Nanobody variants against a DUF4352 domain-containing protein from Nostoc

The target was a DUF4352 domain-containing protein from Nostoc, or possibly one domain of it: MAKVYLNDIKCIDEQDPRGSDNNDEIYYLVESGSKKNTVSNSFDAGEILFPDKLLENDPATKADPLFFTLWEDDPGSSGDDKFKSIRQTLGSDPGTIKDGGIFFDGTTGYFEFRFSGNGGEYELGFSVR

The starting nanobody, numbered sequentially rather than by an antibody scheme, was: DVQLVESGGGLVQPGGSLRLSCAASGFTFSDYPMSWFRQAPGKEREFIGAISRSGGLTYYAVSEKGRFTISRDNSKNTLYLQMNSLRPEDTAVYYCAAIDALRGVTRAENYIYWGQGTLVTVSS

A model of the two together, with the target as the first chain:
Amino acid sequence: MAKVYLNDIKCIDEQDPRGSDNNDEIYYLVESGSKKNTVSNSFDAGEILFPDKLLENDPATKADPLFFTLWEDDPGSSGDDKFKSIRQTLGSDPGTIKDGGIFFDGTTGYFEFRFSGNGGEYELGFSVR
Amino acid sequence: DVQLVESGGGLVQPGGSLRLSCAASGFTFSDYPMSWFRQAPGKEREFIGAISRSGGLTYYAVSEKGRFTISRDNSKNTLYLQMNSLRPEDTAVYYCAAIDALRGVTRAENYIYWGQGTLVTVSS
Repeated sequence: MAKVYLNDIKCIDEQDPRGSDNNDEIYYLVESGSKKNTVSNSFDAGEILFPDKLLENDPATKADPLFFTLWEDDPGSSGDDKFKSIRQTLGSDPGTIKDGGIFFDGTTGYFEFRFSGNGGEYELGFSVR
Repeated sequence: DVQLVESGGGLVQPGGSLRLSCAASGFTFSDYPMSWFRQAPGKEREFIGAISRSGGLTYYAVSEKGRFTISRDNSKNTLYLQMNSLRPEDTAVYYCAAIDALRGVTRAENYIYWGQGTLVTVSS
């Protein structure tokens, strides 16, 4: 039975040389999104966090996949923003990208996804094992 | 008693290669992401790159452009830095360091264990 781990988060150097050194937090939601999981309150371009975090105790399967979304906390108290673009950058097909998130179906391996939007760009690494 | 001990530094001609080693003891090496830093005379300590707990993922500062390769052997509790095409500006003291992932991102202040460093001199 394969569980999904968030292994690493890398802040990508954007075309803007100022980078993403603001007070914004990123967080993720798993399953139906009722629980907010804060990851970091700041990154500079090129910085890496290694959470090595189990996303859910129950394994992901094709019949009951794990749904993952990434969000940016906007400190101006406007609604938070879901990252707008996701593309896979490493690994075989682990499941499906749709509905602004990733559905992990329990396919084992290491996978990377690029999340872009709202002036930020992050690369997240996941292992399913 | 935690120790990180770098070795393999020395004098090398421009264009040469060196392999640095960092021997770890006193902690569970495989539980820690590791990094290399360097500090040239009169300069701030500079991040070179990082490697994941398993060794499967490596990250490098943009300026390194594929000349350096980080690896680890968890069975030997050893971190490595392979440096190729060395230049006089690579002259520095090289440090290995371990980060506790719960302390934050890869900034020098977030590393909990540091070696004493090994000197690399690249002279023309």

Every structure and binding effect described here was computed, not measured.

The first variant combined L57F in CDR2 with T106Y in CDR3 and was predicted to be deleterious. Binder L57 had rested against target Y110, while binder T106 had hydrogen-bonded to the backbone of target I48. The variant could not be placed reliably on the target. The aromatic rings may have been too bulky, but their effects could not be separated, and the starting design remained the current lead.

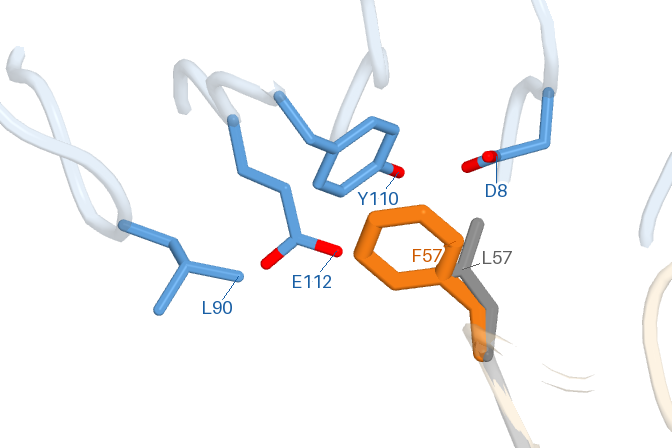
L57F, laid onto the earlier pose near target D8, Y110 and E112, with the old side chain gray, the new one orange and target residues blue. Here and below, any dashes link polar atoms that lie close in one sampled model; the text follows the consensus of the predictions, so the two can differ.

With G55L in CDR2 and G104L in CDR3, predicted affinity rose. Binder G55 had made no steady contact, and G104 had only grazed target I48 and L49. Now L55 lay against target N7 and R129, and L104 against target F43, E47 and L49. Leucine supplies nonpolar surface that glycine lacks, which probably helped, although neither edit was tested alone.

The pose also shifted. Binder R53 gained hydrogen bonds to the backbone of target P51 and D52, and binder S54 bonded to D52. Binder Y59 lost its hydrogen bond to target D8 and its contact with target F50. In CDR3, V105 left target E47 and took over the backbone pairing with target I48 from T106. Both leucines were carried forward in the current lead.

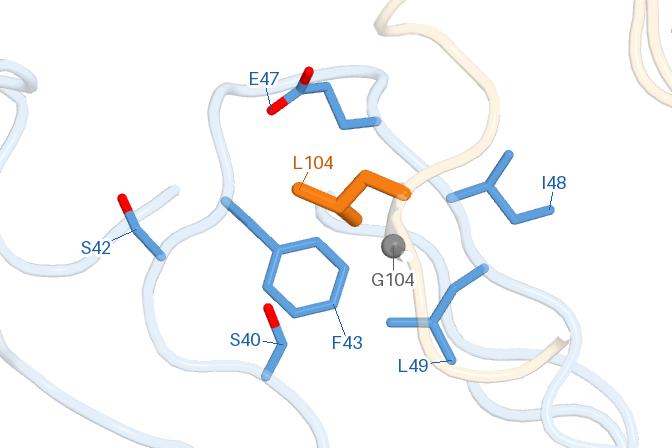
G104L, shown with target F43, E47, I48 and L49.

Pairing R53K in CDR2 with R103L in CDR3 was predicted to be neutral. Binder R53 had formed a salt bridge with target D52 alongside its hydrogen bonds to the target backbone, whereas lysine merely lay against D52. Binder position 103 only brushed target I48 and L49 with either side chain. The contacts did not explain why losing the polar bonds cost so little. Neither edit was kept.

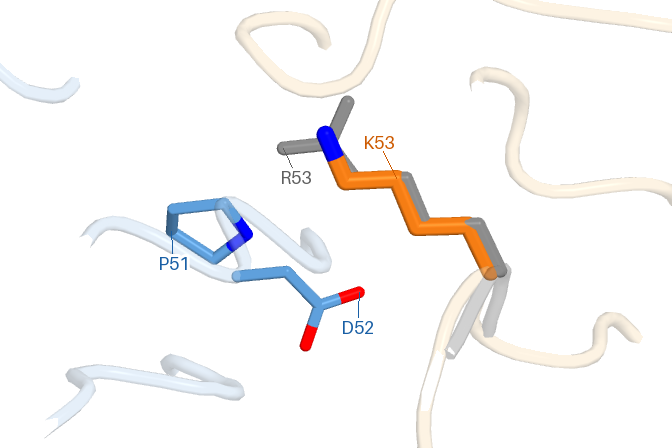
R53K, shown with target P51 and D52.

L104Q in CDR3 brought a large predicted loss. Leucine had nestled against target F43, E47 and L49, and with glutamine no dependable binding arrangement emerged. Glutamine is of similar size but ends in a polar amide, so this patch probably favored a hydrophobic partner for its phenylalanine and leucine. The current lead retained L104.

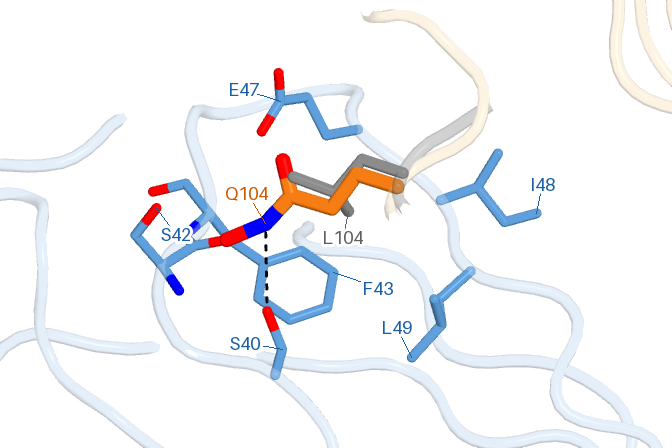
L104Q, shown with target F43, E47, I48 and L49.

Predicted binding was far weaker with T106F in CDR3. In the current lead, the threonine touched target E47 and hydrogen-bonded to it, while the variant's position on the target was uncertain. Phenylalanine has no hydroxyl and is much larger, so it may have been a poor neighbor for the glutamate or crowded the target strand. The edit was dropped.

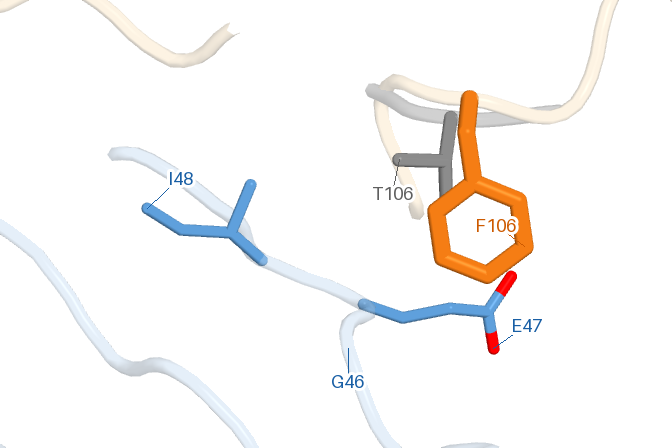
T106F, laid onto the earlier pose beside target G46, E47 and I48.

The CDR2 edits R53K and L57W together were predicted to impair binding severely. Binder R53 had bonded to target P51 and D52, and binder L57 had sat against target N7 and Y110. No trustworthy contacts could be read for their replacements. Since R53K had appeared in a neutral variant, the bulky tryptophan was the likelier cause, but this pair did not isolate it. Both edits were discarded.

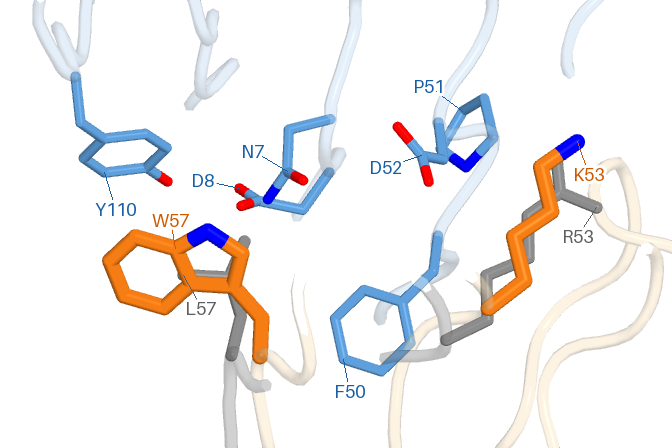
L57W and R53K, shown with target N7, D8, F50, P51, D52 and Y110.

On making V105I in CDR3, predicted affinity fell sharply. The valine had paired backbone to backbone with target I48 while fitting against target I48 and F50. Isoleucine adds only a methylene group, yet the variant found no convincing placement. Backbone hydrogen bonds need close, well-aligned chains, so even that much bulk may have disturbed them. V105 stayed.

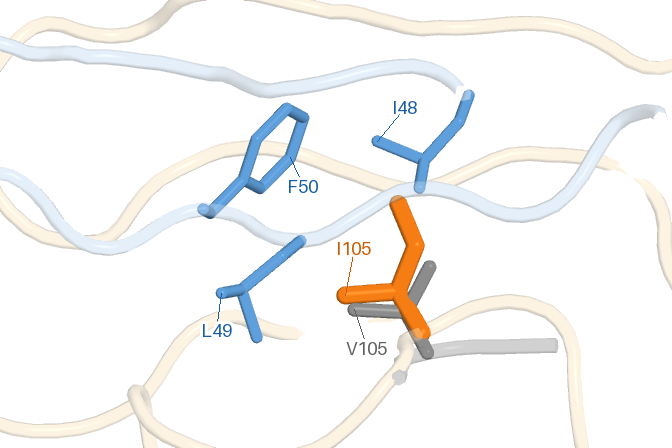
V105I, shown with target I48, L49 and F50.

L57V in CDR2 was predicted to be strongly deleterious. Leucine had reached target N7 and Y110, and the valine variant gave no well-defined complex. Valine is shorter and branches closer to the backbone, so it may have fallen short of those residues. Together with the phenylalanine and tryptophan variants, each of which carried a second edit, this suggested that shape mattered here as well as hydrophobicity. The current lead kept L57.

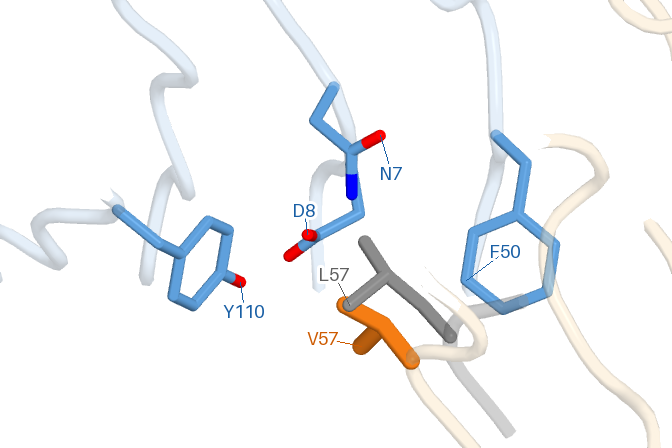
L57V, shown with target N7, D8, F50 and Y110.

S52T in CDR2 made predicted binding much weaker. Binder S52 had lain against target F50, and with threonine the binding geometry was unresolved. Threonine keeps the hydroxyl but adds a methyl group, for which there may have been no room beside the target's phenylalanine. The serine was retained.

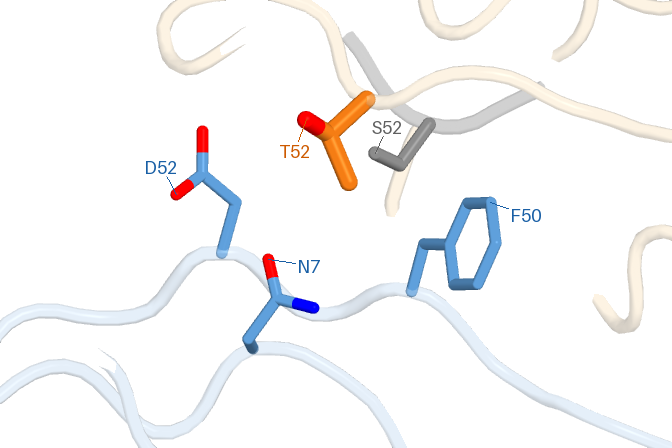
S52T, shown with target N7, F50 and D52.

The variant with L55I in CDR2 and R107K in CDR3 showed a large predicted loss. Binder L55 had contacted target N7 and R129, and binder R107 had formed a salt bridge with target E47. The new complex was too uncertain to interpret. Isoleucine moves the side chain's branch point, and lysine keeps the charge but lacks arginine's broad hydrogen-bonding tip. Either could have been responsible, and neither was adopted.

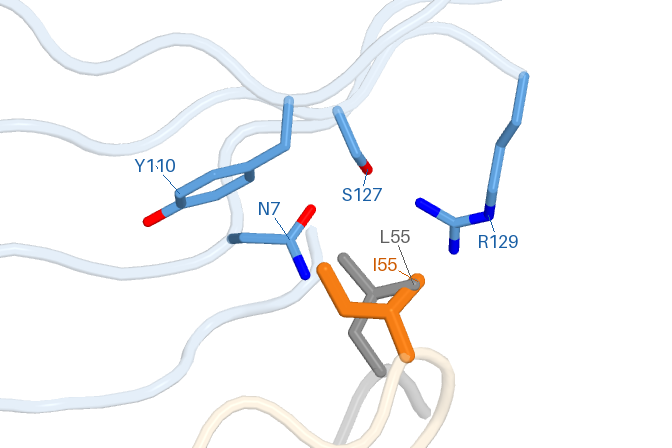
L55I, shown with target N7, Y110, S127 and R129.

R107H in CDR3 was predicted to impair binding greatly. The arginine had both leaned on target E47 and paired with its charge, while the histidine variant had no reliable fit. Histidine is shorter and mostly uncharged at neutral pH, so loss of the salt bridge was a plausible cause. R107 remained in the current lead.

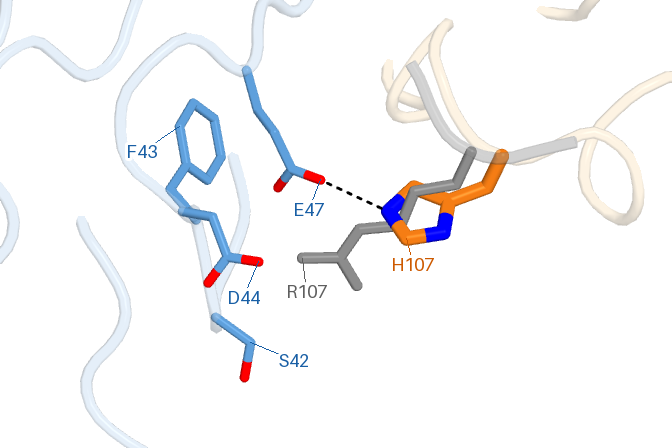
R107H, shown with target S42, F43, D44 and E47.

L102T in CDR3 was predicted to be beneficial. Leucine had rested on target P51, whereas threonine only skimmed target V39 and L49, and binder L104 lost its contact with L49 in this model. These contacts did not account for the gain, though a smaller, polar residue may have suited the edge of the interface. T102 joined L55 and L104 in the current lead.

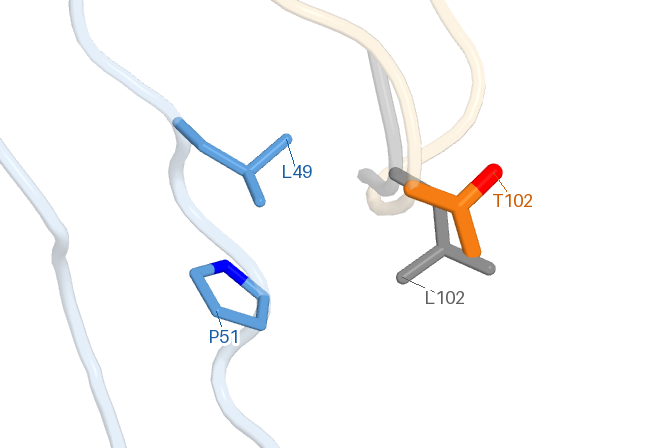
L102T, shown with target L49 and P51.

With A101S in CDR3, predicted affinity was essentially unchanged. Alanine had sat against target P51, while serine made only glancing contact with target L49, F50 and P51. Binder R53 also lost its hydrogen bond to the P51 backbone. These contacts around the proline therefore seemed to contribute little, and the edit was not carried forward.

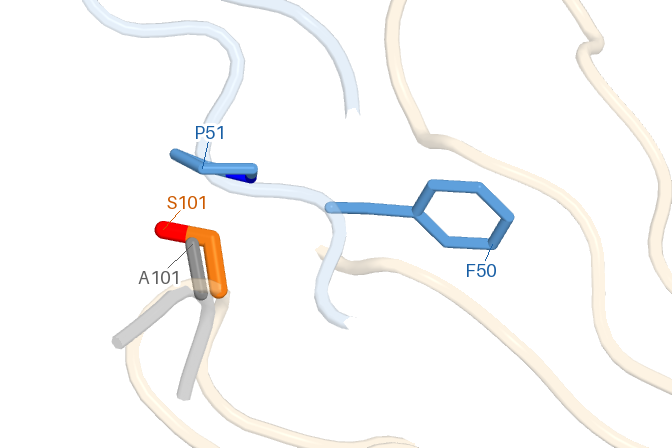
A101S, shown with target F50 and P51.

A50L in CDR2 caused a steep fall in predicted affinity. Binder A50 had only just reached target F50, and the leucine variant could not be positioned with any certainty. Whatever space lay between alanine and the ring was probably too small for a long, branched side chain. The current lead was unchanged.

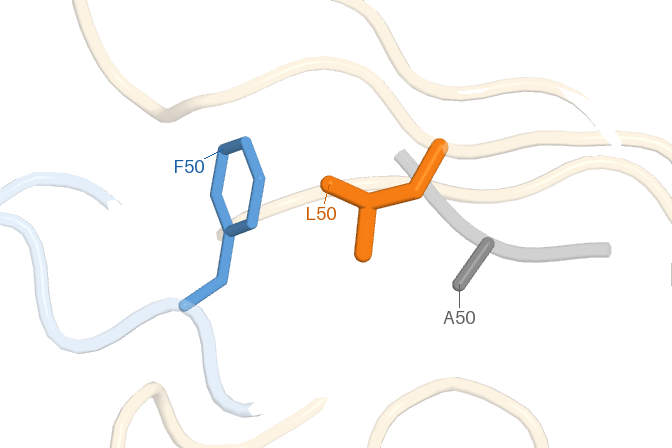
Binder edit A50L, shown with target F50.

A50P in CDR2 gave a predicted gain. Where alanine had hardly met target F50, proline settled against it. Binder Y59 recovered its hydrogen bond to target D8 and its contact with F50, giving up a hydrogen bond to the backbone of target G46, and binder T106 gained contact with target I48. The compact ring may have filled a space that leucine overfilled, or its constrained backbone may have repositioned its neighbors. This variant became the current lead.

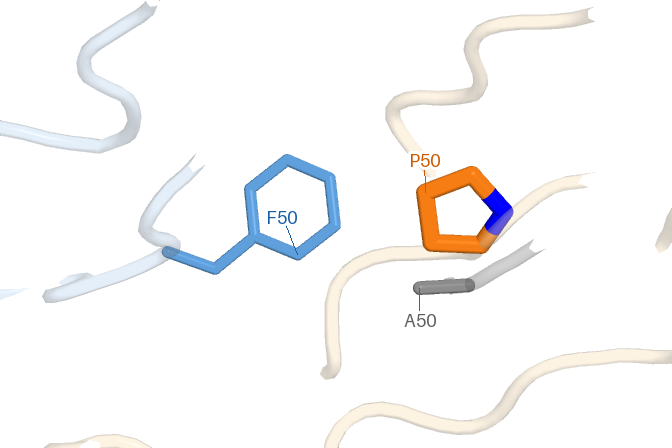
Binder edit A50P, shown with target F50.

Predicted binding was weaker with R53Y in CDR2. Tyrosine still touched target D52, but lacked arginine's salt bridge to it and hydrogen bond to the backbone of target P51. Lysine had also lacked these bonds in the neutral R53K and R103L variant, so their loss was probably not the whole explanation. A positive charge near the aspartate, or a flexible chain, may have mattered more. R53 was kept.

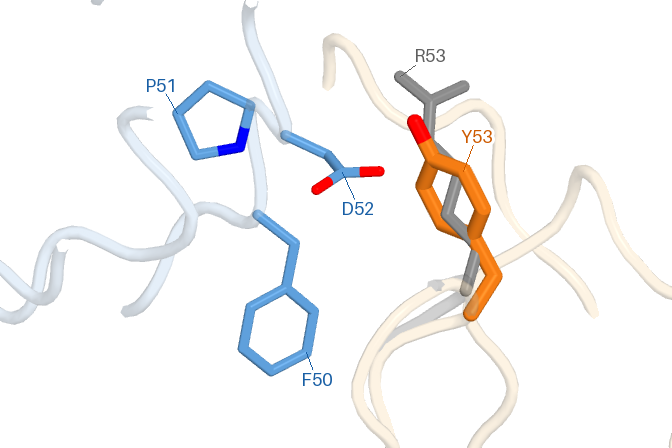
R53Y, shown with target F50, P51 and D52.

The best design overall carried A50P, G55L, L102T and G104L. Its predicted binding was far stronger than that of the starting nanobody, although confidence in its modelled interface was only moderate. Its sequence was: DVQLVESGGGLVQPGGSLRLSCAASGFTFSDYPMSWFRQAPGKEREFIGPISRSLGLTYYAVSEKGRFTISRDNSKNTLYLQMNSLRPEDTAVYYCAAIDATRLVTRAENYIYWGQGTLVTVSS

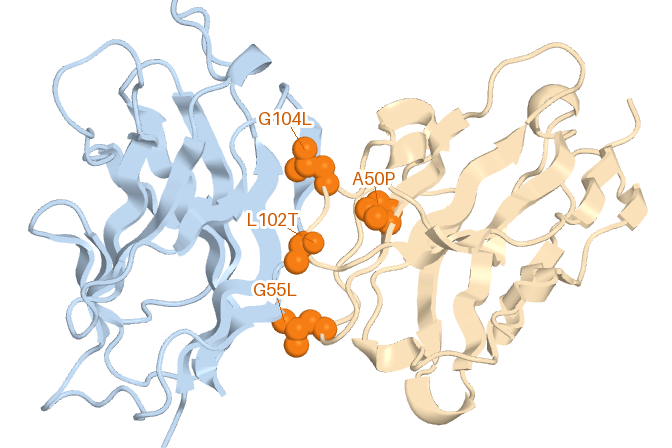
The whole final complex, with the target pale blue, the binder pale orange and side chains that differ from the start as orange spheres.

The predictions favored a binder that fitted closely around target F50 and I48. Binder P33, P50, S52, L57, Y59 and V105 surrounded F50, and V105 also paired with the I48 backbone. Compact side chains suited this center, namely proline at binder position 50, serine at 52 and valine at 105. Leucines suited the flanks, with binder L55 on target N7 and Y110, binder L57 on target D8 and Y110, and binder L104 on target F43, E47 and, in the final model, L49.

The target's acidic residues were best met by charged or polar partners: binder R107 and T106 at E47, binder R53 and S54 at D52, and binder Y59 at D8. At the periphery, threonine was preferred to leucine at binder position 102, and positions 101 and 103 appeared tolerant of the edits tried. The predictions argued against leucine at 50, extra bulk at 52 or 105, tyrosine at 53, a shorter chain at 57, a polar amide at 104, an aromatic ring at 106 and histidine at 107. Aromatic residues at 57 and the combination of L55I with R107K were also disfavored, though only as paired edits. Near the center of this interface, even conservative edits could carry a large predicted cost.